# Editing a minibinder against a TlpA family reductase

The target is a TlpA family protein disulfide reductase from a Bacteroidota bacterium. Its binding site consists mostly of loops, which mix aromatic, small hydrophobic and charged side chains.

Target sequence: MRYLALLSGLYLFAQPEKYPPAQQFPKFLLYTLDGKPFTDRELPPAARGRIVIFFDPYCDHCQKQATFFQEKADQLKGIQLIWVSTETSEAIQKFKETYLKGLPQSIVLRDKDFKFDGFFGYSVAPTIYVYDAAGKLRGVYREEVEVSTLLRGL

Starting binder, 89 residues: QENPVFSPEVLRTIFRIVFRLHHPGLEEAGDFKFRFLQIKERGGEEAPEEMREAVEELEEAYERFKKRHPEGDYSEIESLMEKLRKLLQ

Backbone model:
């Protein structure tokens, strides 16, 4: 009668979280659309914080999120928008030209090595990570979300 | 040359399927994304077979989802599933 029903309840609920959200803005290695390495050290200072958007260029919800940011662009001064996708550079470039024109402070990066979830956390398209000016994680959203909601943690 | 089951085009095709299934319905579709990433990270000689098994399970989950939601428009996912099958031949 070792370990049977008495232990199973605790161990059945104690699954390790797959790719837990990074509680502090992480070190990372991603790429520019023209293939140059890009790390966290190359980011300019963020006066109000950083919003990281994992996206898929083909996803309507990701396109809607970009529209939400464009409609509130005047409220985003001092906030970096960092857009990351695993798609091809051509698909990402088309998304940038179509949906990010009104957001000139956007930084657009490619996760060509499929490492994003290991840096930031488990992500579907879209997933949005909000980091304050001290680099502390303030929110994770796995759907498109209004800008007013994103800004509450900043 | 990398094993074809880990090619970027295979992984992107899988992610396109998973993201379309995740919204608005198959909650565990993201679990497949995680599983594919873990198989890739571990590697090893059994990884190609683990990848093929995971794809078969994704196809089965999709077929069950279609039965529960017969009114849906699956034309894009069907096309992506066929592409995935061809990439893995």
């Amino acid at each position: 009668m070792r370990y049977l029903a008495l232990l199973s309840g605790l161990y059945l609920f104690a699954q390790p979280e797959k790719y837990p959200p990074a509680q502090q803005f992480p070190k990372f290695l991603l790429y520019t659309l023209d293939g140059k390495p890009f790390t966290d050290r190359e980011l300019p200072p963020a006066a109000r914080g950083r919003i990281v958007i994992f996206f898929d260029p083909y996803c309507d919800h990701c396109q809607k999120q970009a529209t939400f940011f464009q409609e509130k662009a005047d409220q985003l001064k001092g906030i970096q928008l960092i857009w990351v996708s695993t798609e091809t550079s051509e698909a990402i470039q088309k998304f940038k030209e179509t949906y990010l024109k009104g957001l000139p402070q956007s930084i657009v990066l490619r996760d060509k090595d499929f490492k994003f979830d290991g840096f930031f956390g488990y992500s579907v398209a879209p997933t949005i990570y909000v980091y304050d000016a001290a680099g502390k994680l303030r929110g994770v959203y796995r759907e498109e979300v209004e800008v007013s909601t994103l800004l509450r943690g900043l | 040359q990398e094993n074809p089951v880990f090619s970027p085009e295979v992984l992107r095709t899988i992610f396109r399927i998973v993201f379309r299934l995740h919204h608005p319905g198959l909650e565990e579709a993201g679990d497949f994304k995680f599983r594919f990433l873990q198989i890739k990270e571990r590697g090893g000689e059994e990884a190609p077979e683990e990848m093929r098994e995971a794809v078969e399970e994704l196809e089965e989950a999709y077929e069950r989802f279609k039965k529960r939601h017969p009114e849906g428009d699956y034309s894009e996912i069907e096309s992506l599933m066929e592409k995935l099958r061809k990439l893995l031949q």

The binder's first helix runs past target Phe114, Thr86 and Glu87 toward Val124 and Ala125, while its second faces target Lys18, Tyr19, Lys115 and Asp117. Every structure and binding outcome here comes from computation, not experiment. Each mutant carries edits to the binder and is compared with the parent sequence, the best design up to that point.

## Around target Phe114 and Lys115

The Arg12→Ala/Phe34→Leu mutant is predicted to bind worse. Binder Arg12 lies against target Thr86, Glu87, Thr88 and Phe114, whereas alanine only grazes Thr86 and Phe114. Leu34 keeps target Tyr19 and trades Lys18 for Tyr122. Losing arginine's long reach is a plausible cause, though either edit could contribute.

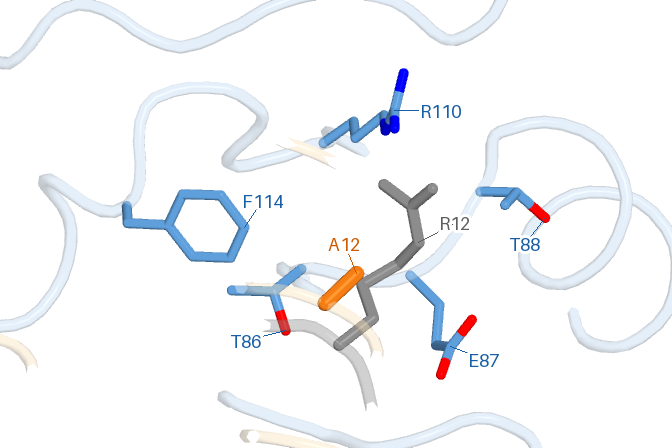
Arg12→Ala near target Thr86, Glu87, Thr88 and Phe114, with the old side chain in gray, the new in orange and target residues in blue. Each close-up shows one of several predicted models, with close polar atoms joined by dashes; the discussion ignores those that don't recur across predictions.

Pro8→Val/Glu41→Gln also gives a design predicted to bind worse. Valine rests on target Phe114 as proline does, but neutral glutamine cannot maintain the salt bridge from binder Glu41 to target Lys115. Binder Arg12 also stops packing against target Thr86 and Phe114, although it gains a hydrogen bond to the Thr86 backbone.

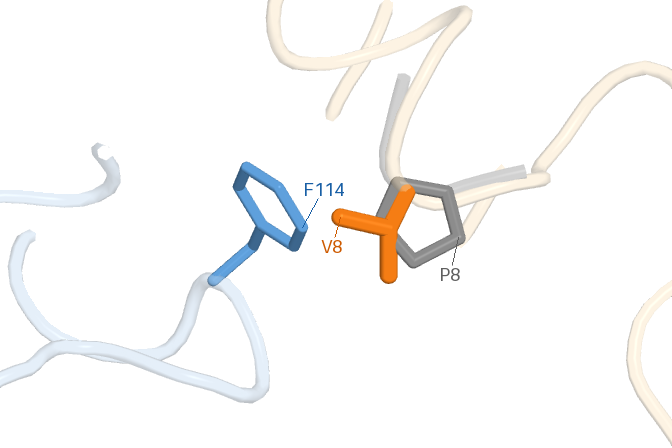
Pro8→Val beside target Phe114.

## The second helix

With Asp31→Tyr/Leu37→Trp, predicted binding is about the same. Tyr31 gives up a salt bridge to target Lys18 for glancing contacts. Trp37 keeps target Asp117 but exchanges Tyr19 for Gly118, and the binder shifts on the target. The larger rings seem to rearrange the interface without adding to it.

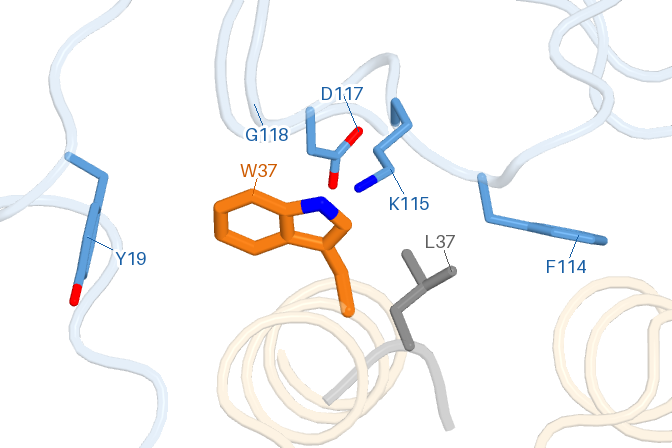
Leu37→Trp among target Tyr19, Phe114, Lys115, Asp117 and Gly118.

Gly30→Val/Phe34→Glu leaves predicted binding essentially unchanged. Glycine hardly reaches target Tyr122, while valine fits against both Tyr122 and Val124. Glu34 still meets target Tyr19 but loses Lys18. A gain may offset a loss, or position 34 may simply not need a ring.

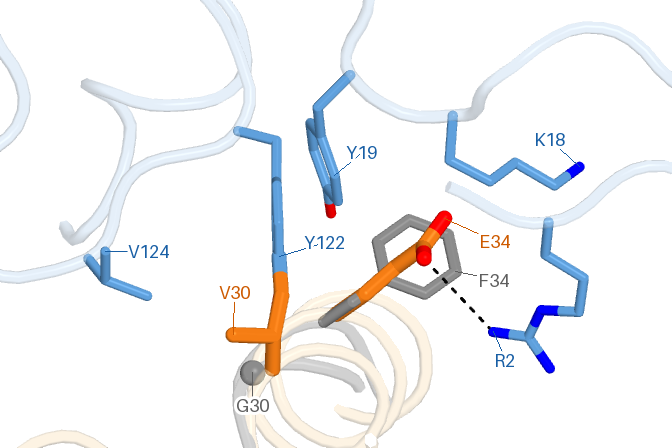
Gly30→Val/Phe34→Glu with target Lys18, Tyr19, Tyr122 and Val124.

## The Thr86 loop and the flanking salt bridges

Arg12→Leu/Lys33→Arg is predicted to bind worse. Leucine retains only Glu87 among the target partners of Arg12, and binder Pro8 comes away from target Phe114. Arg33 preserves lysine's salt bridge to target Asp117 and hydrogen bond to the Ser123 backbone, and adds contact with Phe54. The visible losses therefore point toward position 12, without clearing Arg33.

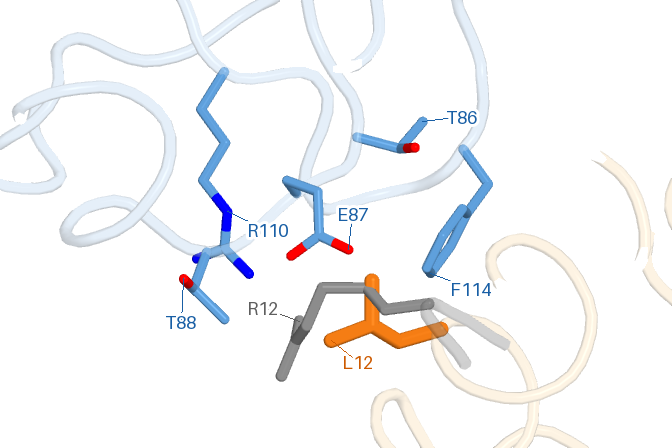
Arg12→Leu with target Thr86, Glu87, Thr88, Arg110 and Phe114.

For Leu11→Asn/Glu41→Asp, the prediction is far worse binding. Asn11 still touches target Phe114, but a polar amide is generally a poorer partner than leucine for a hydrophobic ring. Aspartate keeps glutamate's charge on a shorter side chain, and the salt bridge to target Lys115 disappears. Both changes could matter.

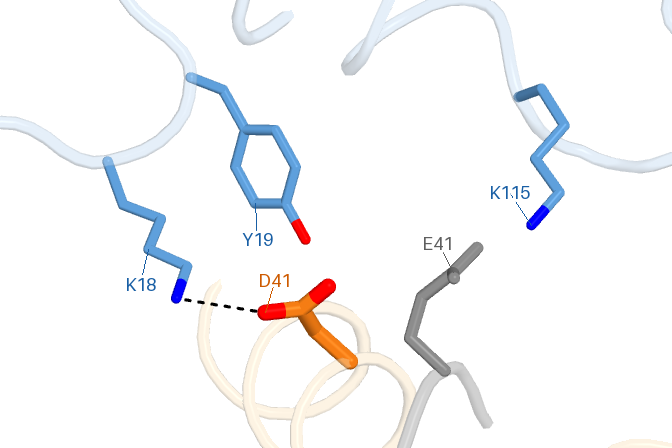
Glu41→Asp near target Lys18, Tyr19 and Lys115.

The Arg12→Thr/Phe15→Leu mutant is predicted to bind worse. Short Thr12 only brushes the target surface that arginine covers. Leu15 keeps the same target partners, Thr86 and Phe114, but has no flat aromatic face to offer. The binder shifts and its Pro8 leaves target Phe114, suggesting that the smaller side chains seat this helix less well.

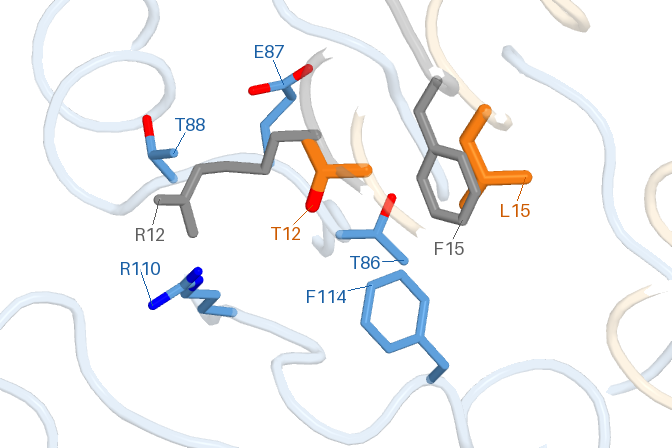
Arg12→Thr/Phe15→Leu with target Thr86, Glu87, Thr88 and Phe114.

## Beside target Val124

Phe19→Asp/His22→Tyr is predicted to bind about as well as the parent sequence. Binder Phe19 covers target Phe54, Asp56, Val124 and Ala125. Aspartate loses Phe54 and puts a negative charge near Asp56, but keeps the other contacts and gains a hydrogen bond to the Ala125 backbone. Tyr22, like histidine, rests on target Val124. The new bond or the tyrosine may compensate for the lost ring.

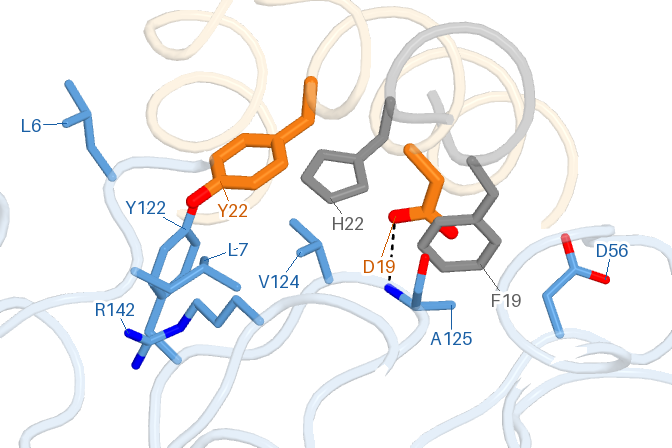
Phe19→Asp/His22→Tyr with target Asp56, Tyr122, Val124 and Ala125.

His22→Tyr/Pro48→Ala is predicted to bind better, and it becomes the parent sequence. Tyr22 again meets target Val124, which its larger ring may cover more fully. Position 48, in the binder's third helix, has no lasting target contact with either residue, though alanine generally suits a helix better than proline. The contact partners are unchanged, so they do not explain the gain, and neither edit can claim it alone.

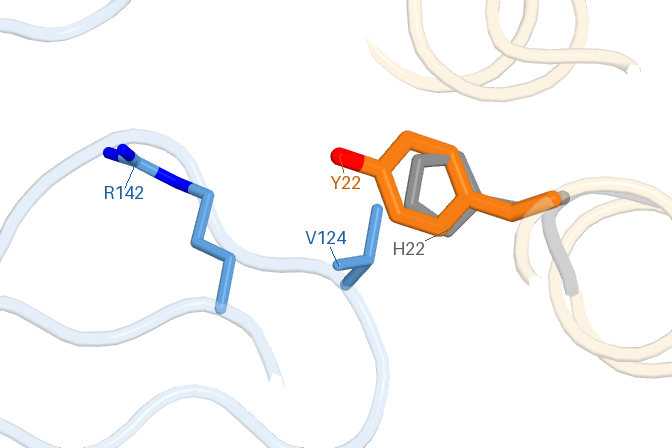
His22→Tyr beside target Val124 and Arg142.

## Target Arg110, Tyr19 and their surroundings

Arg12→Glu/Phe34→Met yields a mutant predicted to bind far worse. Binder Arg12 sits near the like-charged target Arg110, and glutamate turns that into a salt bridge. However, it also faces the negative target Glu87 and loses arginine's packing. Met34 keeps phenylalanine's target partners, Lys18, Tyr19 and Tyr122. The likely lesson is that fixing one charge pair cannot repay the loss of a broad contact.

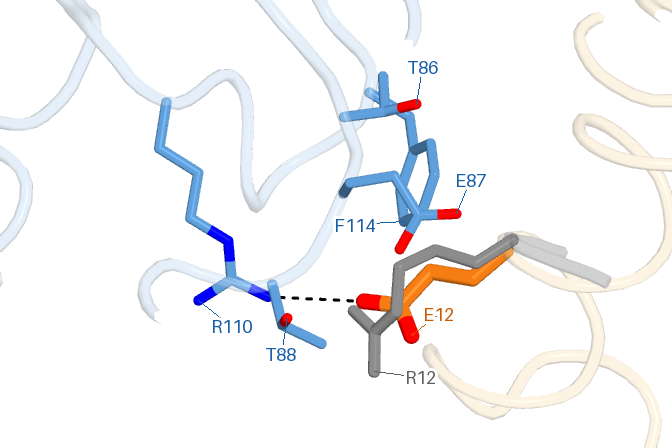
Arg12→Glu with target Thr86, Glu87, Thr88, Arg110 and Phe114.

Arg20→Lys/Phe34→Val is predicted to bind better, so both edits join the parent sequence. Position 20 is peripheral: arginine skims target Asp56 and Tyr58, and lysine skims only Tyr58. Val34 stays against target Tyr19 and Tyr122 but lets go of Lys18, and hydrogen bonds from binder Gly30 and Gln38 to those tyrosines vanish. A compact side chain may fit comfortably here, but the contacts offer no clear reason for the gain.

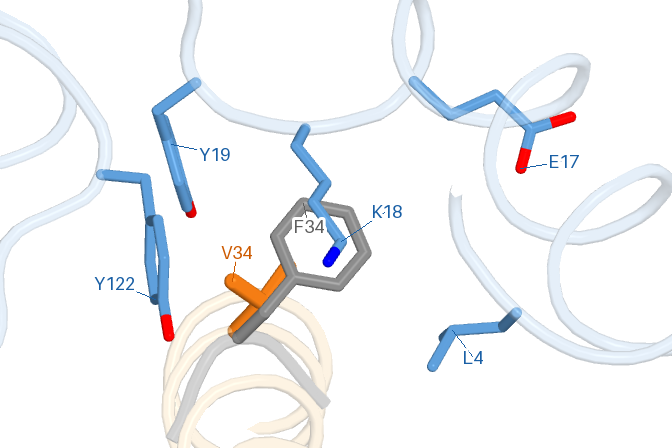
Phe34→Val with target Lys18, Tyr19 and Tyr122.

The next mutant, Ala29→Val/Lys40→Tyr, is predicted to bind worse. Position 29 stays clear of the target, and Tyr40 leans on target Phe114 as lysine does. The contacts leave the decline unexplained. Valine's weaker preference for helices and the loss of lysine's charge are both possibilities.

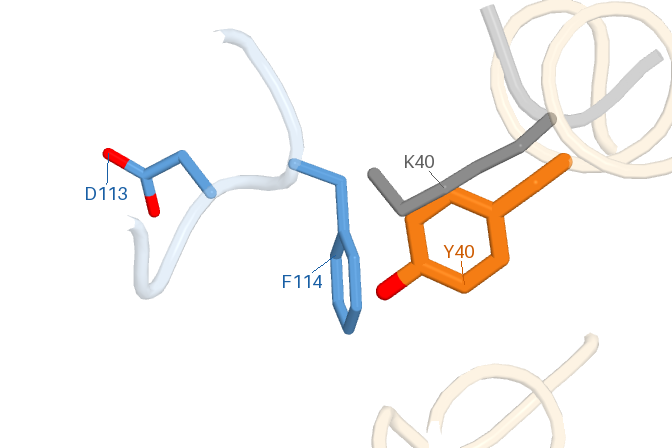
Lys40→Tyr beside target Asp113 and Phe114.

## The phenylalanines of the first helix

With Phe15→Leu/Lys33→Arg, the design is predicted to bind far worse. Leu15 still reaches target Phe114, and Arg33 keeps lysine's polar bonds while adding packing against target Phe54 and Ser123. Yet binder Pro8, Arg12 and Leu37 lose contact with target Phe114, Thr86 and Tyr19, respectively. Seemingly conservative edits can thus loosen packing elsewhere, though these two cannot be told apart.

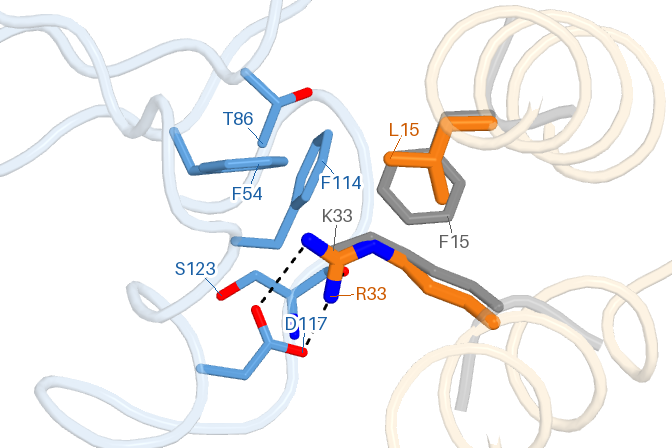
Phe15→Leu/Lys33→Arg with target Phe54, Thr86, Phe114, Asp117 and Ser123.

Arg12→Lys/Phe19→Tyr is predicted to bind worse. Lysine keeps the positive charge and contacts with target Glu87 and Phe114, but misses Thr86 and Thr88, suggesting that arginine's length and flat tip count as well. Binder Tyr19 loses target Phe54. Since the earlier Asp19 mutant loses it too without a net penalty, that contact alone is an uncertain explanation.

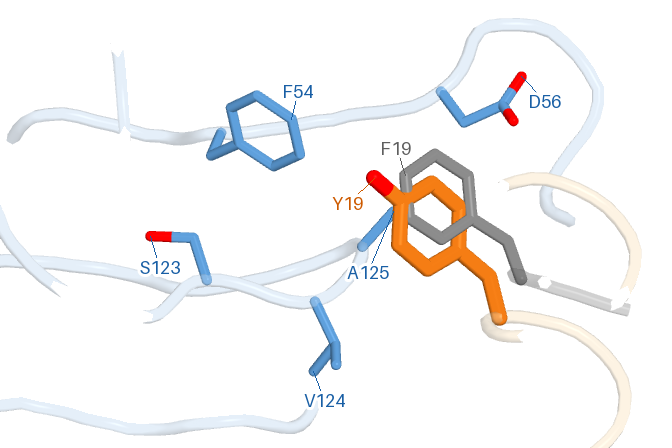
Phe19→Tyr with target Phe54, Asp56, Ser123, Val124 and Ala125.

The prediction for Phe15→Gln/Phe19→Leu is worse binding. Gln15 exchanges packing against target Phe114 for a hydrogen bond to Thr86, and binder Pro8 leaves Phe114 as well. Leu19 holds target Asp56, Val124 and Ala125 but not Phe54. The new polar bond apparently does not make up for removing both rings.

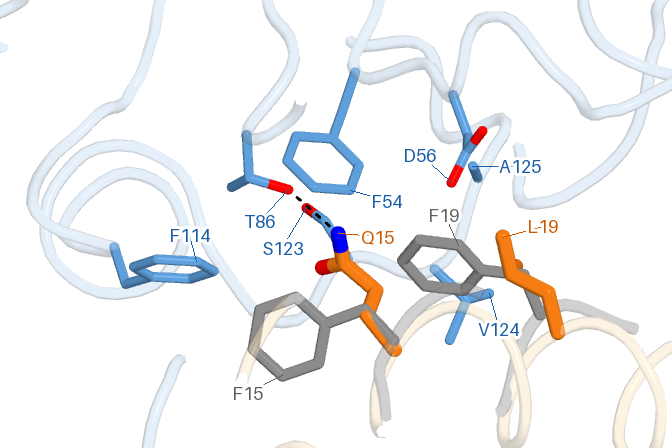
Phe15→Gln/Phe19→Leu with target Phe54, Asp56, Thr86, Phe114, Val124 and Ala125.

Phe15→Val/Asp31→Tyr is predicted to bind far worse. Valine scarcely reaches target Phe114, and binder Pro8 again loses that ring. At position 31, tyrosine touches target Pro16, whereas aspartate lies against Tyr11. Asp31→Tyr appears earlier in a mutant with no net change, so Val15 is the likelier cause, although the accompanying edits differ.

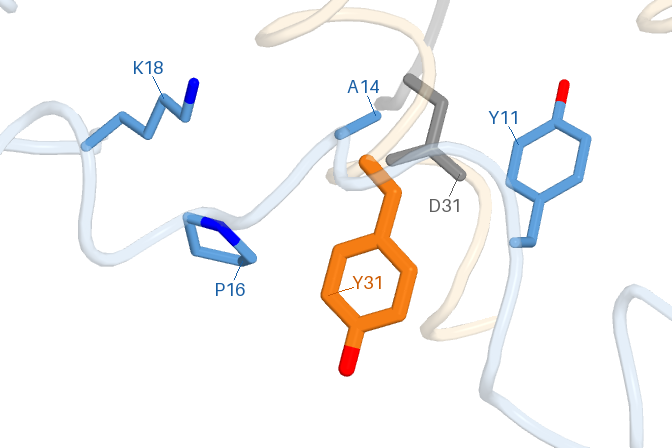
Asp31→Tyr near target Tyr11, Ala14, Pro16 and Lys18.

## What this target wants from a binder

The best design overall carries Arg20→Lys/His22→Tyr/Phe34→Val/Pro48→Ala. It is predicted to bind better than the start, and its interface is modelled with confidence.

Final binder: QENPVFSPEVLRTIFRIVFKLYHPGLEEAGDFKVRFLQIKERGGEEAAEEMREAVEELEEAYERFKKRHPEGDYSEIESLMEKLRKLLQ

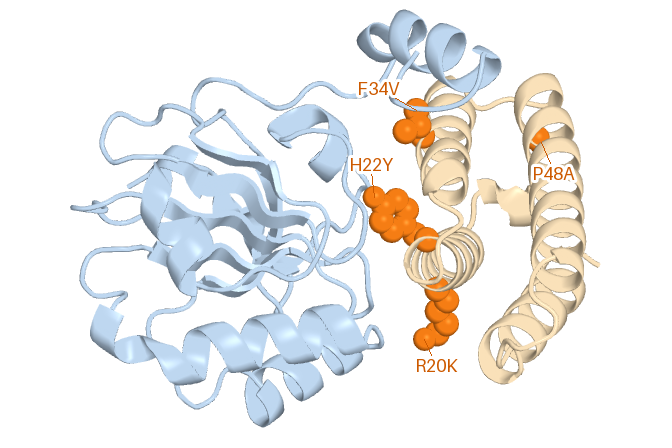
The final complex, with the target in pale blue, the binder in pale orange and side chains that differ from the start as orange spheres.

The predictions favor a first helix that surrounds target Phe114 with hydrophobic Pro8, Leu11 and aromatic Phe15, and lays the long Arg12 across target Thr86, Glu87 and Thr88. Every mutant that replaces Arg12 or Phe15 is predicted to bind worse, although each carries a second edit. Farther along, the best design sets binder Phe19 and Tyr22 against target Val124, with binder His23 hydrogen-bonded to the target Ala125 backbone. Position 19 appears less strict, since one mutant tolerates aspartate there.

On the second helix, the predictions favor keeping binder Lys33 paired with target Asp117 and Ser123, Leu37 against target Tyr19, and Lys40 against target Phe114. Position 34 needs no ring, and a small valine serves beside target Tyr19 and Tyr122.

They argue against shortening position 12 or reversing its charge, and against smaller or polar side chains at position 15. More tentatively, they discourage arginine at 33 and replacing Glu41, even though its salt bridge is not among the final contacts. Across these mutants, a new hydrogen bond or salt bridge is a poor trade for packing around target Phe114.